Aspartyl protease (TACK group) minibinder notes

The target is an aspartyl protease from the TACK group, possibly one domain of it: MLEPLIRENDMGKTMITIKLYGPSGTAELESLVDTGVTFTKISRSLASKIGLKPKRNILTQVATGEFVSRSAGTLEGELEGVKDLIPVVIGEDHEPAVIGYTTLEILGFKVNPITEKLESTHAVEY
The binder is a 77-residue minibinder, and this is its starting sequence: QEERRRRMRRRILRKLTRFLFDFDEDDEDVIARALQREIEAIIAEGDGMSREEIKALIRSVLQEHLPDVLALLEALQ

In silico complex, binder last:
Amino acid sequence: MLEPLIRENDMGKTMITIKLYGPSGTAELESLVDTGVTFTKISRSLASKIGLKPKRNILTQVATGEFVSRSAGTLEGELEGVKDLIPVVIGEDHEPAVIGYTTLEILGFKVNPITEKLESTHAVEY
Amino acid sequence: QEERRRRMRRRILRKLTRFLFDFDEDDEDVIARALQREIEAIIAEGDGMSREEIKALIRSVLQEHLPDVLALLEALQ
């Protein structure tokens, strides 16, 4: 994190960037810290660029409460030096890319629902 | 104890999402049975938590991240 001392009086939304590692390359996905989305969504062109080959379709819930079927797979993602396999779904190029809260939890982060700020859930010992 | 619970919850989330997103099968009954086996394996692993605690974590993870999967599993009963 760039600002470890900023934890009080921070009422603004924070941008986060996750690095994605695909078979054909890497990319960075930038999003505001906003967890209305369950699964990380990347554009079809970004998925093609880094070589994601989705295995199956997954139902996802959109803001209206409806379920939409989207192509899905796993990618290695990295946030704040933490790297693990994360679930991703593929959206159309006109749709905004977004980092979903499932990704944040897998990587050991959460969004405080009151402050809307990213918080680490890792123990820091070294 | 809170750290152990957090570790187990993250493990459950990782295992279930990876299973679902990588499973090469569309038959709901096949998916549900394979997922039940995965869940029983998680429960048996234990990691110092009771069976009831782990089942509650699994339900919580499914309800928050995979509610359609939770509905599928409950329909098998």
The complexes here are predicted structures, and every binding outcome is computed from their interfaces; nothing has been measured.

The first mutant carries D22T and L72A. In the starting design, Asp22 sits in the loop after helix 1 and hydrogen-bonds to the target's Thr74, while Leu72, in helix 4, has no steady target contact. Predicted affinity annotation (D22T, L72A): a large decline from the current lead, which stays as it is. The model no longer places the binder reliably, so the contacts cannot say which edit is at fault. Leu72 may matter to the binder's own packing, since alanine removes much of its greasy bulk.

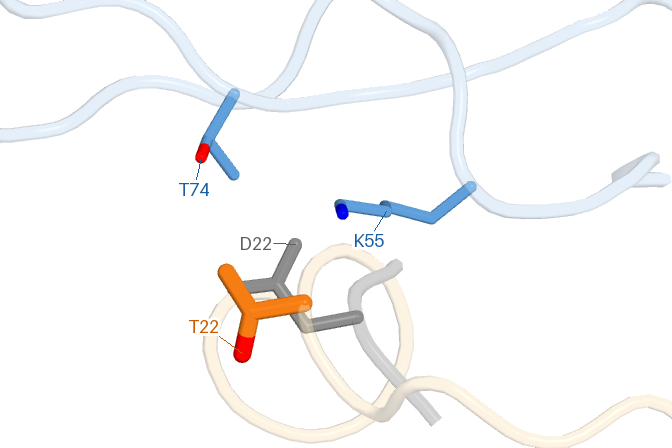
Close-up of D22T, with the old side chain gray, the new one orange, and the target's Lys55 and Thr74 blue. Dashes in these pictures mark polar contacts in a single prediction; the text follows the consensus of the predictions, so the two can differ.

The next mutant pairs D22Y with H65K. Asp22 again starts with its hydrogen bond to target Thr74. His65, in helix 3, packs against target Tyr101 and Thr102 and hydrogen-bonds to Thr102 and Glu105. Predicted binding is evaluated for D22Y with H65K, which hurt it badly; neither edit is kept. Once more there is no trustworthy placement to read. Lysine could still attract Glu105, but it has no aromatic ring to set against Tyr101, which may be part of the loss.

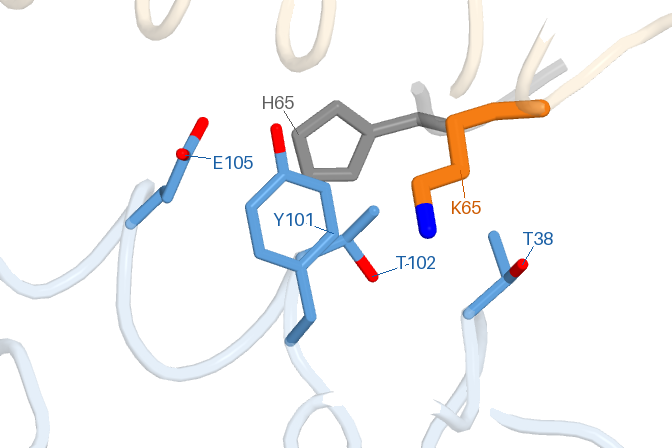
Close-up of H65K, with the target's Thr38, Tyr101, Thr102 and Glu105.

The mutant after that combines F23Y and D68E. Phe23, in the loop after helix 1, only grazes target Arg56, and Asp68, in helix 4, lightly meets target Leu59. Basically, F23Y with D68E pushes predicted binding nowhere, and the current lead stands. Tyr23 now grazes target Lys55 as well as Arg56, Glu68 rests against Phe67, and the binder's Glu3 picks up target Ala123. Both edits are mild: tyrosine keeps the aromatic ring and glutamate keeps the negative charge, which probably explains the small effect.

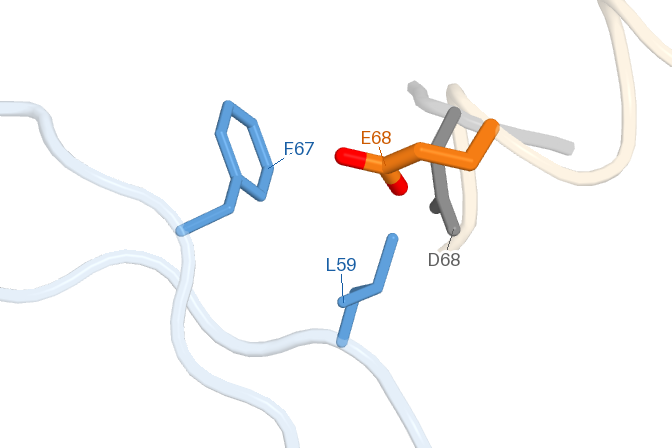
Close-up of D68E, with the target's Leu59 and Phe67.

Next come R18K and D68N. Arg18, in helix 1, forms a salt bridge with target Asp84 and lies against Leu85; Asp68 has its light touch on Leu59. Entry note: the R18K, D68N variant of this binder is predicted to bind the target less tightly than the current lead, so it is set aside. Lys18 keeps Leu85 but loses the salt bridge. Asn68 lightly meets Leu59 and Phe67, and Leu20 no longer packs on target Ile58. The missing charge pair at Asp84 is a likely cost, though D68N also removes a charge and the two are not separated.

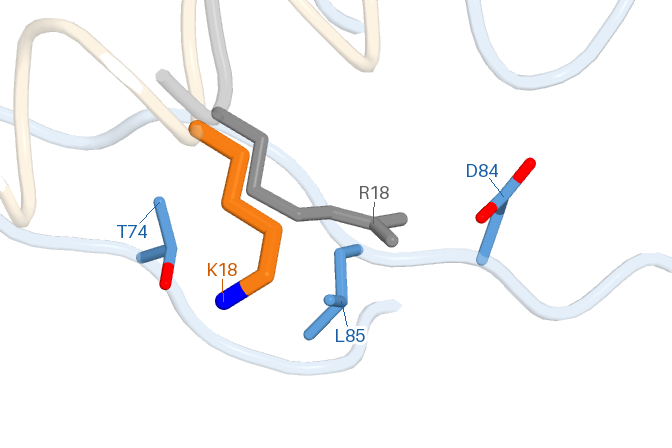
Close-up of R18K, with the target's Thr74, Asp84 and Leu85.

This mutant carries T17V and L66F. Thr17, in helix 1, packs on target Pro87, and Leu66, in the loop after helix 3, packs on target Phe39. Predicted affinity annotation (T17V, L66F): improvement over the current lead. Both edits are carried forward. Val17 reaches Ile106 as well as Pro87, Phe66 stays on Phe39, and Phe21 adds Thr74, while Leu20 gives up Ile58. More nonpolar surface against nonpolar target residues is the likely gain, shared between the edits in unknown proportion.

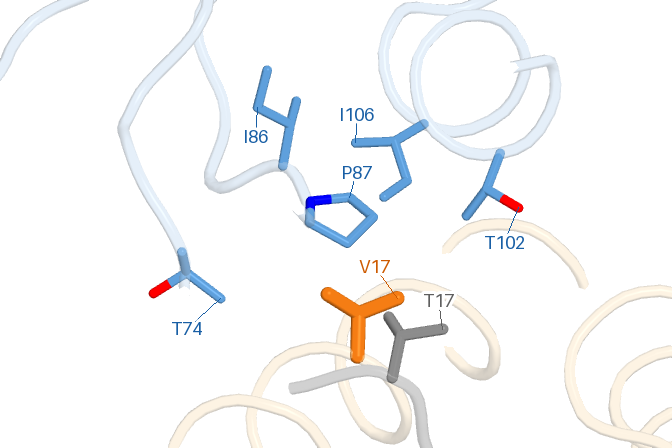
Close-up of T17V, with the target's Thr74, Ile86, Pro87, Thr102 and Ile106.

F23Y returns on the new lead, now with R59L. Phe23 still grazes target Arg56, and Arg59, in helix 3, has no steady target contact. Predicted binding is evaluated for F23Y with R59L, which neither helped nor hurt it; the lead is unchanged. Tyr23 grazes Arg56 just as phenylalanine did, and Leu59 of the binder still meets nothing. With so little contact altered, a flat result is unsurprising.

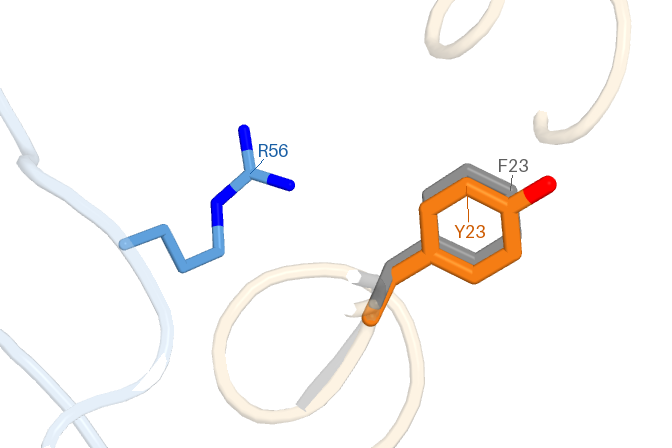
Close-up of F23Y, with the target's Arg56.

The following mutant has R14I and I31D. Arg14, in helix 1, packs on target Asp84 and forms a salt bridge with it; Ile31, in helix 2, only brushes Arg56. Basically, R14I with I31D pushes predicted binding sharply downward, and both edits are dropped. Ile14 turns to target Ile106, and Asp31 has no steady partner. Isoleucine cannot answer the charge on Asp84, a plausible cause, though the new acid at position 31 may contribute.

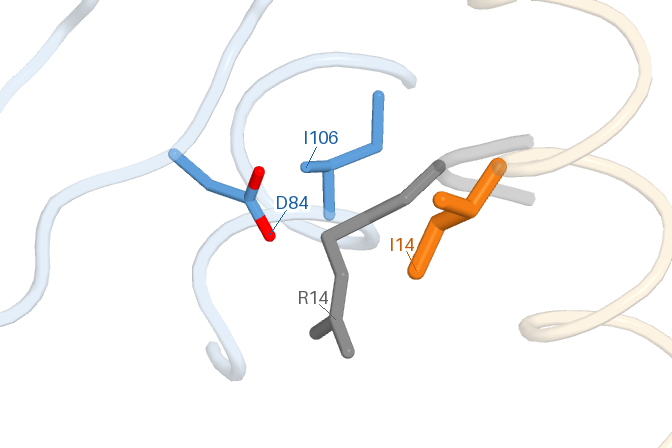
Close-up of R14I, with the target's Asp84 and Ile106.

Here R14Y is joined by F21V. Arg14 holds Asp84 as before, and Phe21, near the end of helix 1, packs on target Phe39, Ile58, Ala72, Gly73, Thr74 and Pro87. Entry note: the R14Y, F21V variant of this binder is predicted to bind the target less tightly than the current lead, which is retained. The whole pose shifts. Tyr14 packs on Ile106, and Val21 keeps only Ala72 and Gly73. Arg10 takes over the salt bridge to Glu105 that Arg9 loses. Valine is smaller and has no ring, so it probably fills the Phe21 site poorly; the lost charge at position 14 may also count.

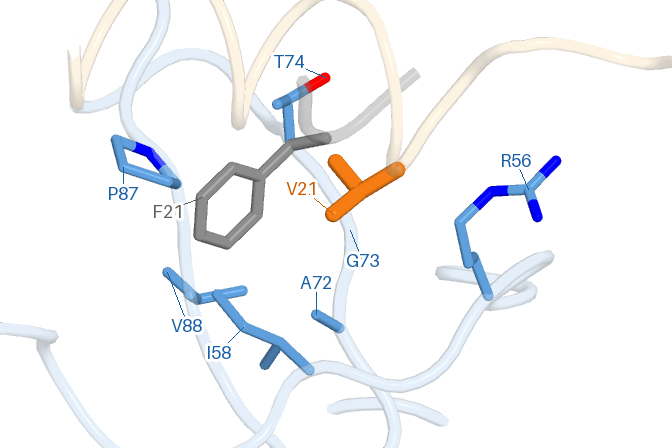
Close-up of F21V, with the target's Arg56, Ile58, Ala72, Gly73, Thr74, Pro87 and Val88.

D22S and E64D are tried together. Asp22 hydrogen-bonds to target Thr74. Glu64, in helix 3, makes a backbone hydrogen bond to Tyr101, while its side chain sits close to the like charge of Glu105. Predicted affinity annotation (D22S, E64D): improvement over the current lead. Both edits are kept. Ser22 merely grazes Lys55, and Asp64 retains the backbone bond without the close like charge. Arg18 gains a salt bridge with Asp84, Asp68's side chain now bonds to the backbone of Leu59, and Phe21 trades Phe39 for Arg56. Relief of repulsion near Glu105 is a reasonable guess, but D22S is not ruled out as a contributor.

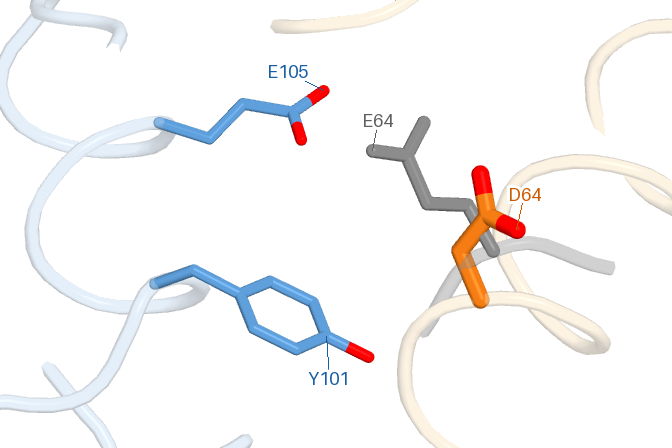
Close-up of E64D, with the target's Tyr101 and Glu105.

S22D now restores the original acid, alongside H65Q. Ser22 grazes target Lys55; His65 packs on Tyr101, Thr102 and Glu105 and hydrogen-bonds to the latter two. Predicted binding is evaluated for S22D with H65Q, which hurt it. The lead keeps Ser22 and His65. Asp22 still only grazes Lys55. Gln65 packs on Thr38, Tyr101 and Thr102 and keeps its bond to Glu105, but loses the one to Thr102. Asp68 also loses its bond to Leu59. Glutamine is polar but not aromatic, so it probably suits Tyr101 less well.

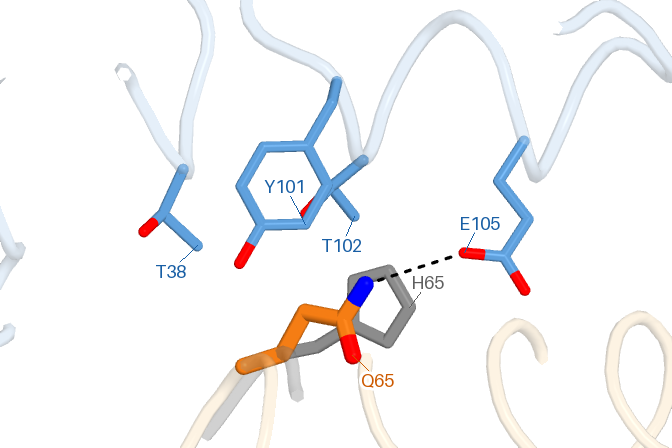
Close-up of H65Q, with the target's Thr38, Tyr101, Thr102 and Glu105.

The next pair is F66V and D68W. Phe66 packs on target Phe39, and Asp68 both packs on Leu59 and hydrogen-bonds to its backbone. Basically, F66V with D68W pushes predicted binding steeply downward, and neither edit is adopted. Val66 has only slight contact with Phe39. Trp68 keeps the bond to Leu59 and adds packing on Ile58, so its own contacts do not account for the drop. The smaller, ringless valine is the more visible weakness, though the edits are not tested apart.

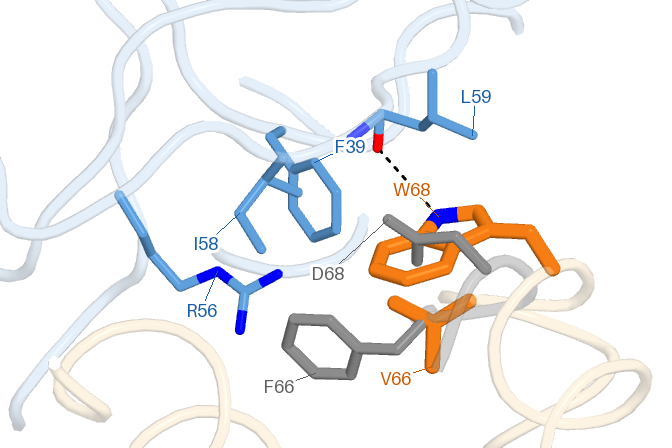
Close-up of D68W and F66V, with the target's Phe39, Arg56, Ile58 and Leu59.

R10W and R14S both fall in helix 1. Arg10 packs on target Ile106 and hydrogen-bonds to its backbone; Arg14 holds Asp84 through packing and a salt bridge. Entry note: the R10W, R14S variant of this binder is predicted to bind the target far less tightly than the current lead, which stays. The pose shifts: Trp10 lands on Thr35 and Tyr101, Ser14 on Thr102. Arg9 loses its salt bridge with Glu105, and Asp64 its backbone bond to Tyr101. Removing two positive charges from a helix that faces target acids is the likely problem.

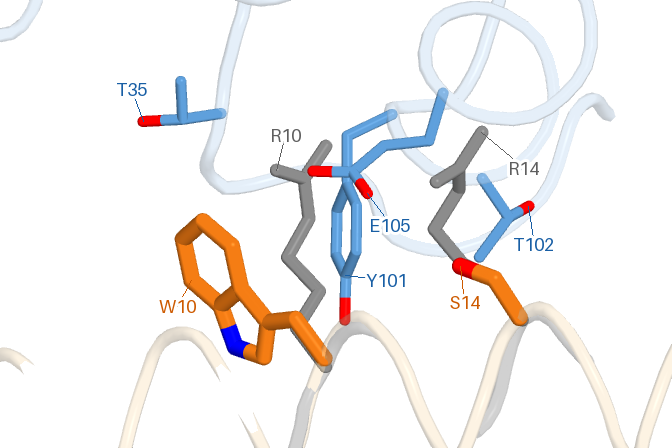
Close-up of R10W and R14S, the old binder laid onto the new pose, with the target's Thr35, Tyr101, Thr102 and Glu105.

Another helix 1 pair follows, R9E and L20T. Arg9 forms a salt bridge with target Glu105, and Leu20 makes a backbone hydrogen bond to Arg56. Predicted affinity annotation (R9E, L20T): a large decline from the current lead, so both are discarded. Glu9 has no steady partner, and Thr20 only grazes Arg56, its backbone bond gone. Arg10 also loses its bond to Ile106. Reversing the charge at position 9 turns attraction to Glu105 into likely repulsion; the share due to L20T is unknown.

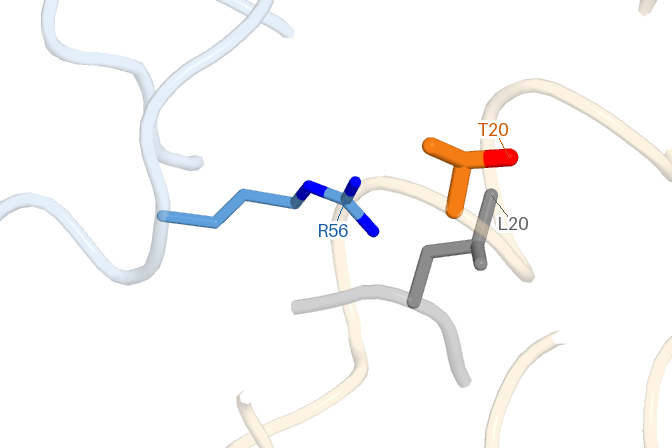
Close-up of L20T, with the target's Arg56.

Position 14 comes up again with R14H, beside I31A. Arg14 has its salt bridge to target Asp84, and Ile31 brushes Arg56. Predicted binding is evaluated for R14H with I31A, which hurt it, and the lead is unchanged. His14 hydrogen-bonds to Asp84, while Ala31 touches nothing steadily. Histidine is less dependably charged than arginine, so it may hold the acid less firmly; the loss of bulk at position 31 could add to this.

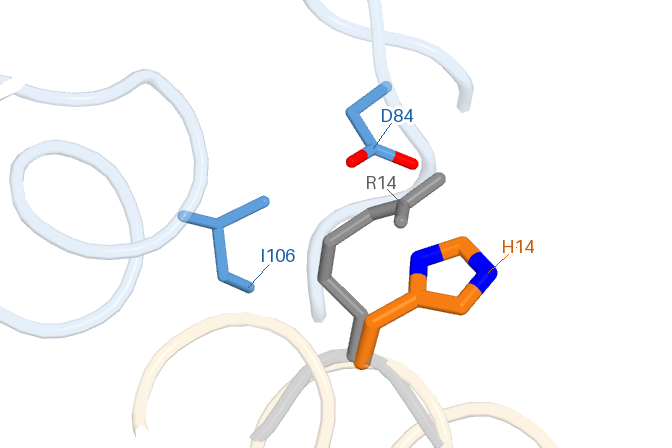
Close-up of R14H, with the target's Asp84 and Ile106.

Q1S and F23S make the next mutant. Gln1, at the start of the chain, has no steady target contact, and Phe23 grazes target Lys55 and Arg56. Basically, Q1S with F23S pushes predicted binding upward, and both edits join the lead. Ser1 still touches nothing steadily, but Ser23 makes a backbone hydrogen bond to Arg56, and so does Glu25. A small polar residue probably suits this polar edge better than an exposed phenylalanine. Position 23 is the likelier source of the gain, though the pair is not split.

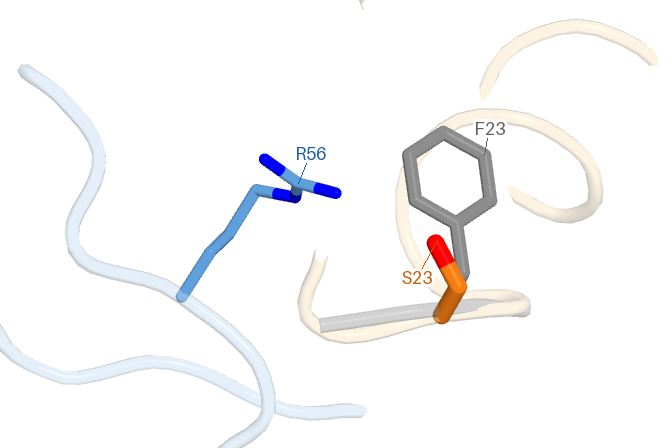
Close-up of F23S, with the target's Arg56.

F21L and D24R are then combined. Phe21 packs on target Arg56, Ile58, Ala72, Gly73, Thr74 and Pro87, and Asp24, in the following loop, packs on Lys55. Entry note: the F21L, D24R variant of this binder is predicted to bind the target far less tightly than the current lead, and it is rejected. Leu21 keeps only Arg56, Gly73 and Pro87, and Arg24 barely meets Lys55. Ser23 loses its backbone bond, and Asp68 its hold on Leu59. Leucine lacks the ring, and arginine beside Lys55 sets like charges together; either could be responsible.

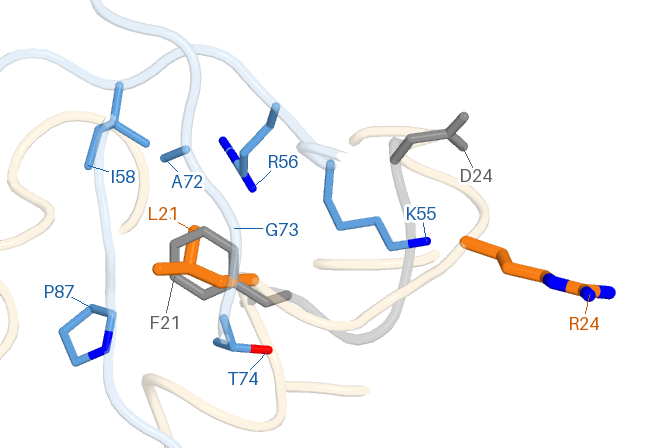
Close-up of F21L and D24R, with the target's Lys55, Arg56, Ile58, Ala72, Gly73, Thr74 and Pro87.

The overall best is therefore the lead carrying T17V, L66F, D22S, E64D, Q1S and F23S, predicted to bind far better than the starting design: SEERRRRMRRRILRKLVRFLFSSDEDDEDVIARALQREIEAIIAEGDGMSREEIKALIRSVLQDHFPDVLALLEALQ

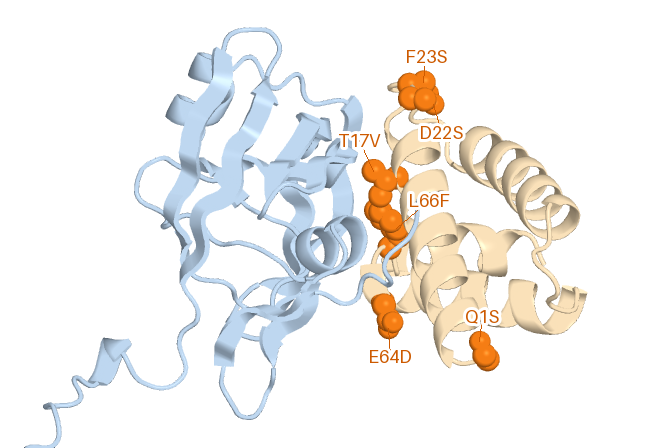
The whole final complex, target pale blue and binder pale orange, with the side chains that differ from the start as orange spheres.

What this target wants, as far as the predictions favor anything, is a positively charged helix 1 facing its acids: Arg9 toward Glu105, and Arg14 and Arg18 toward Asp84. Isoleucine, tyrosine, serine and histidine all fare worse at position 14, though always beside a second edit. Phe21 should stay large and aromatic for the pocket around Ile58, Ala72, Gly73 and Pro87, since valine and leucine both accompany losses. Phenylalanine at 66 suits Phe39, and valine at 17 suits Pro87. His65 looks hard to replace beside Tyr101, Thr102 and Glu105, while Asp64 appears easier than glutamate near Glu105. In the loop, small serines at 22 and 23 sit in the favored design, and Asp24 complements Lys55. The things to avoid are an acid at position 9, a positive charge at 24, and trimming the aromatic residues at 21 and 66. Because every mutant changes two residues, these are leanings, not isolated effects.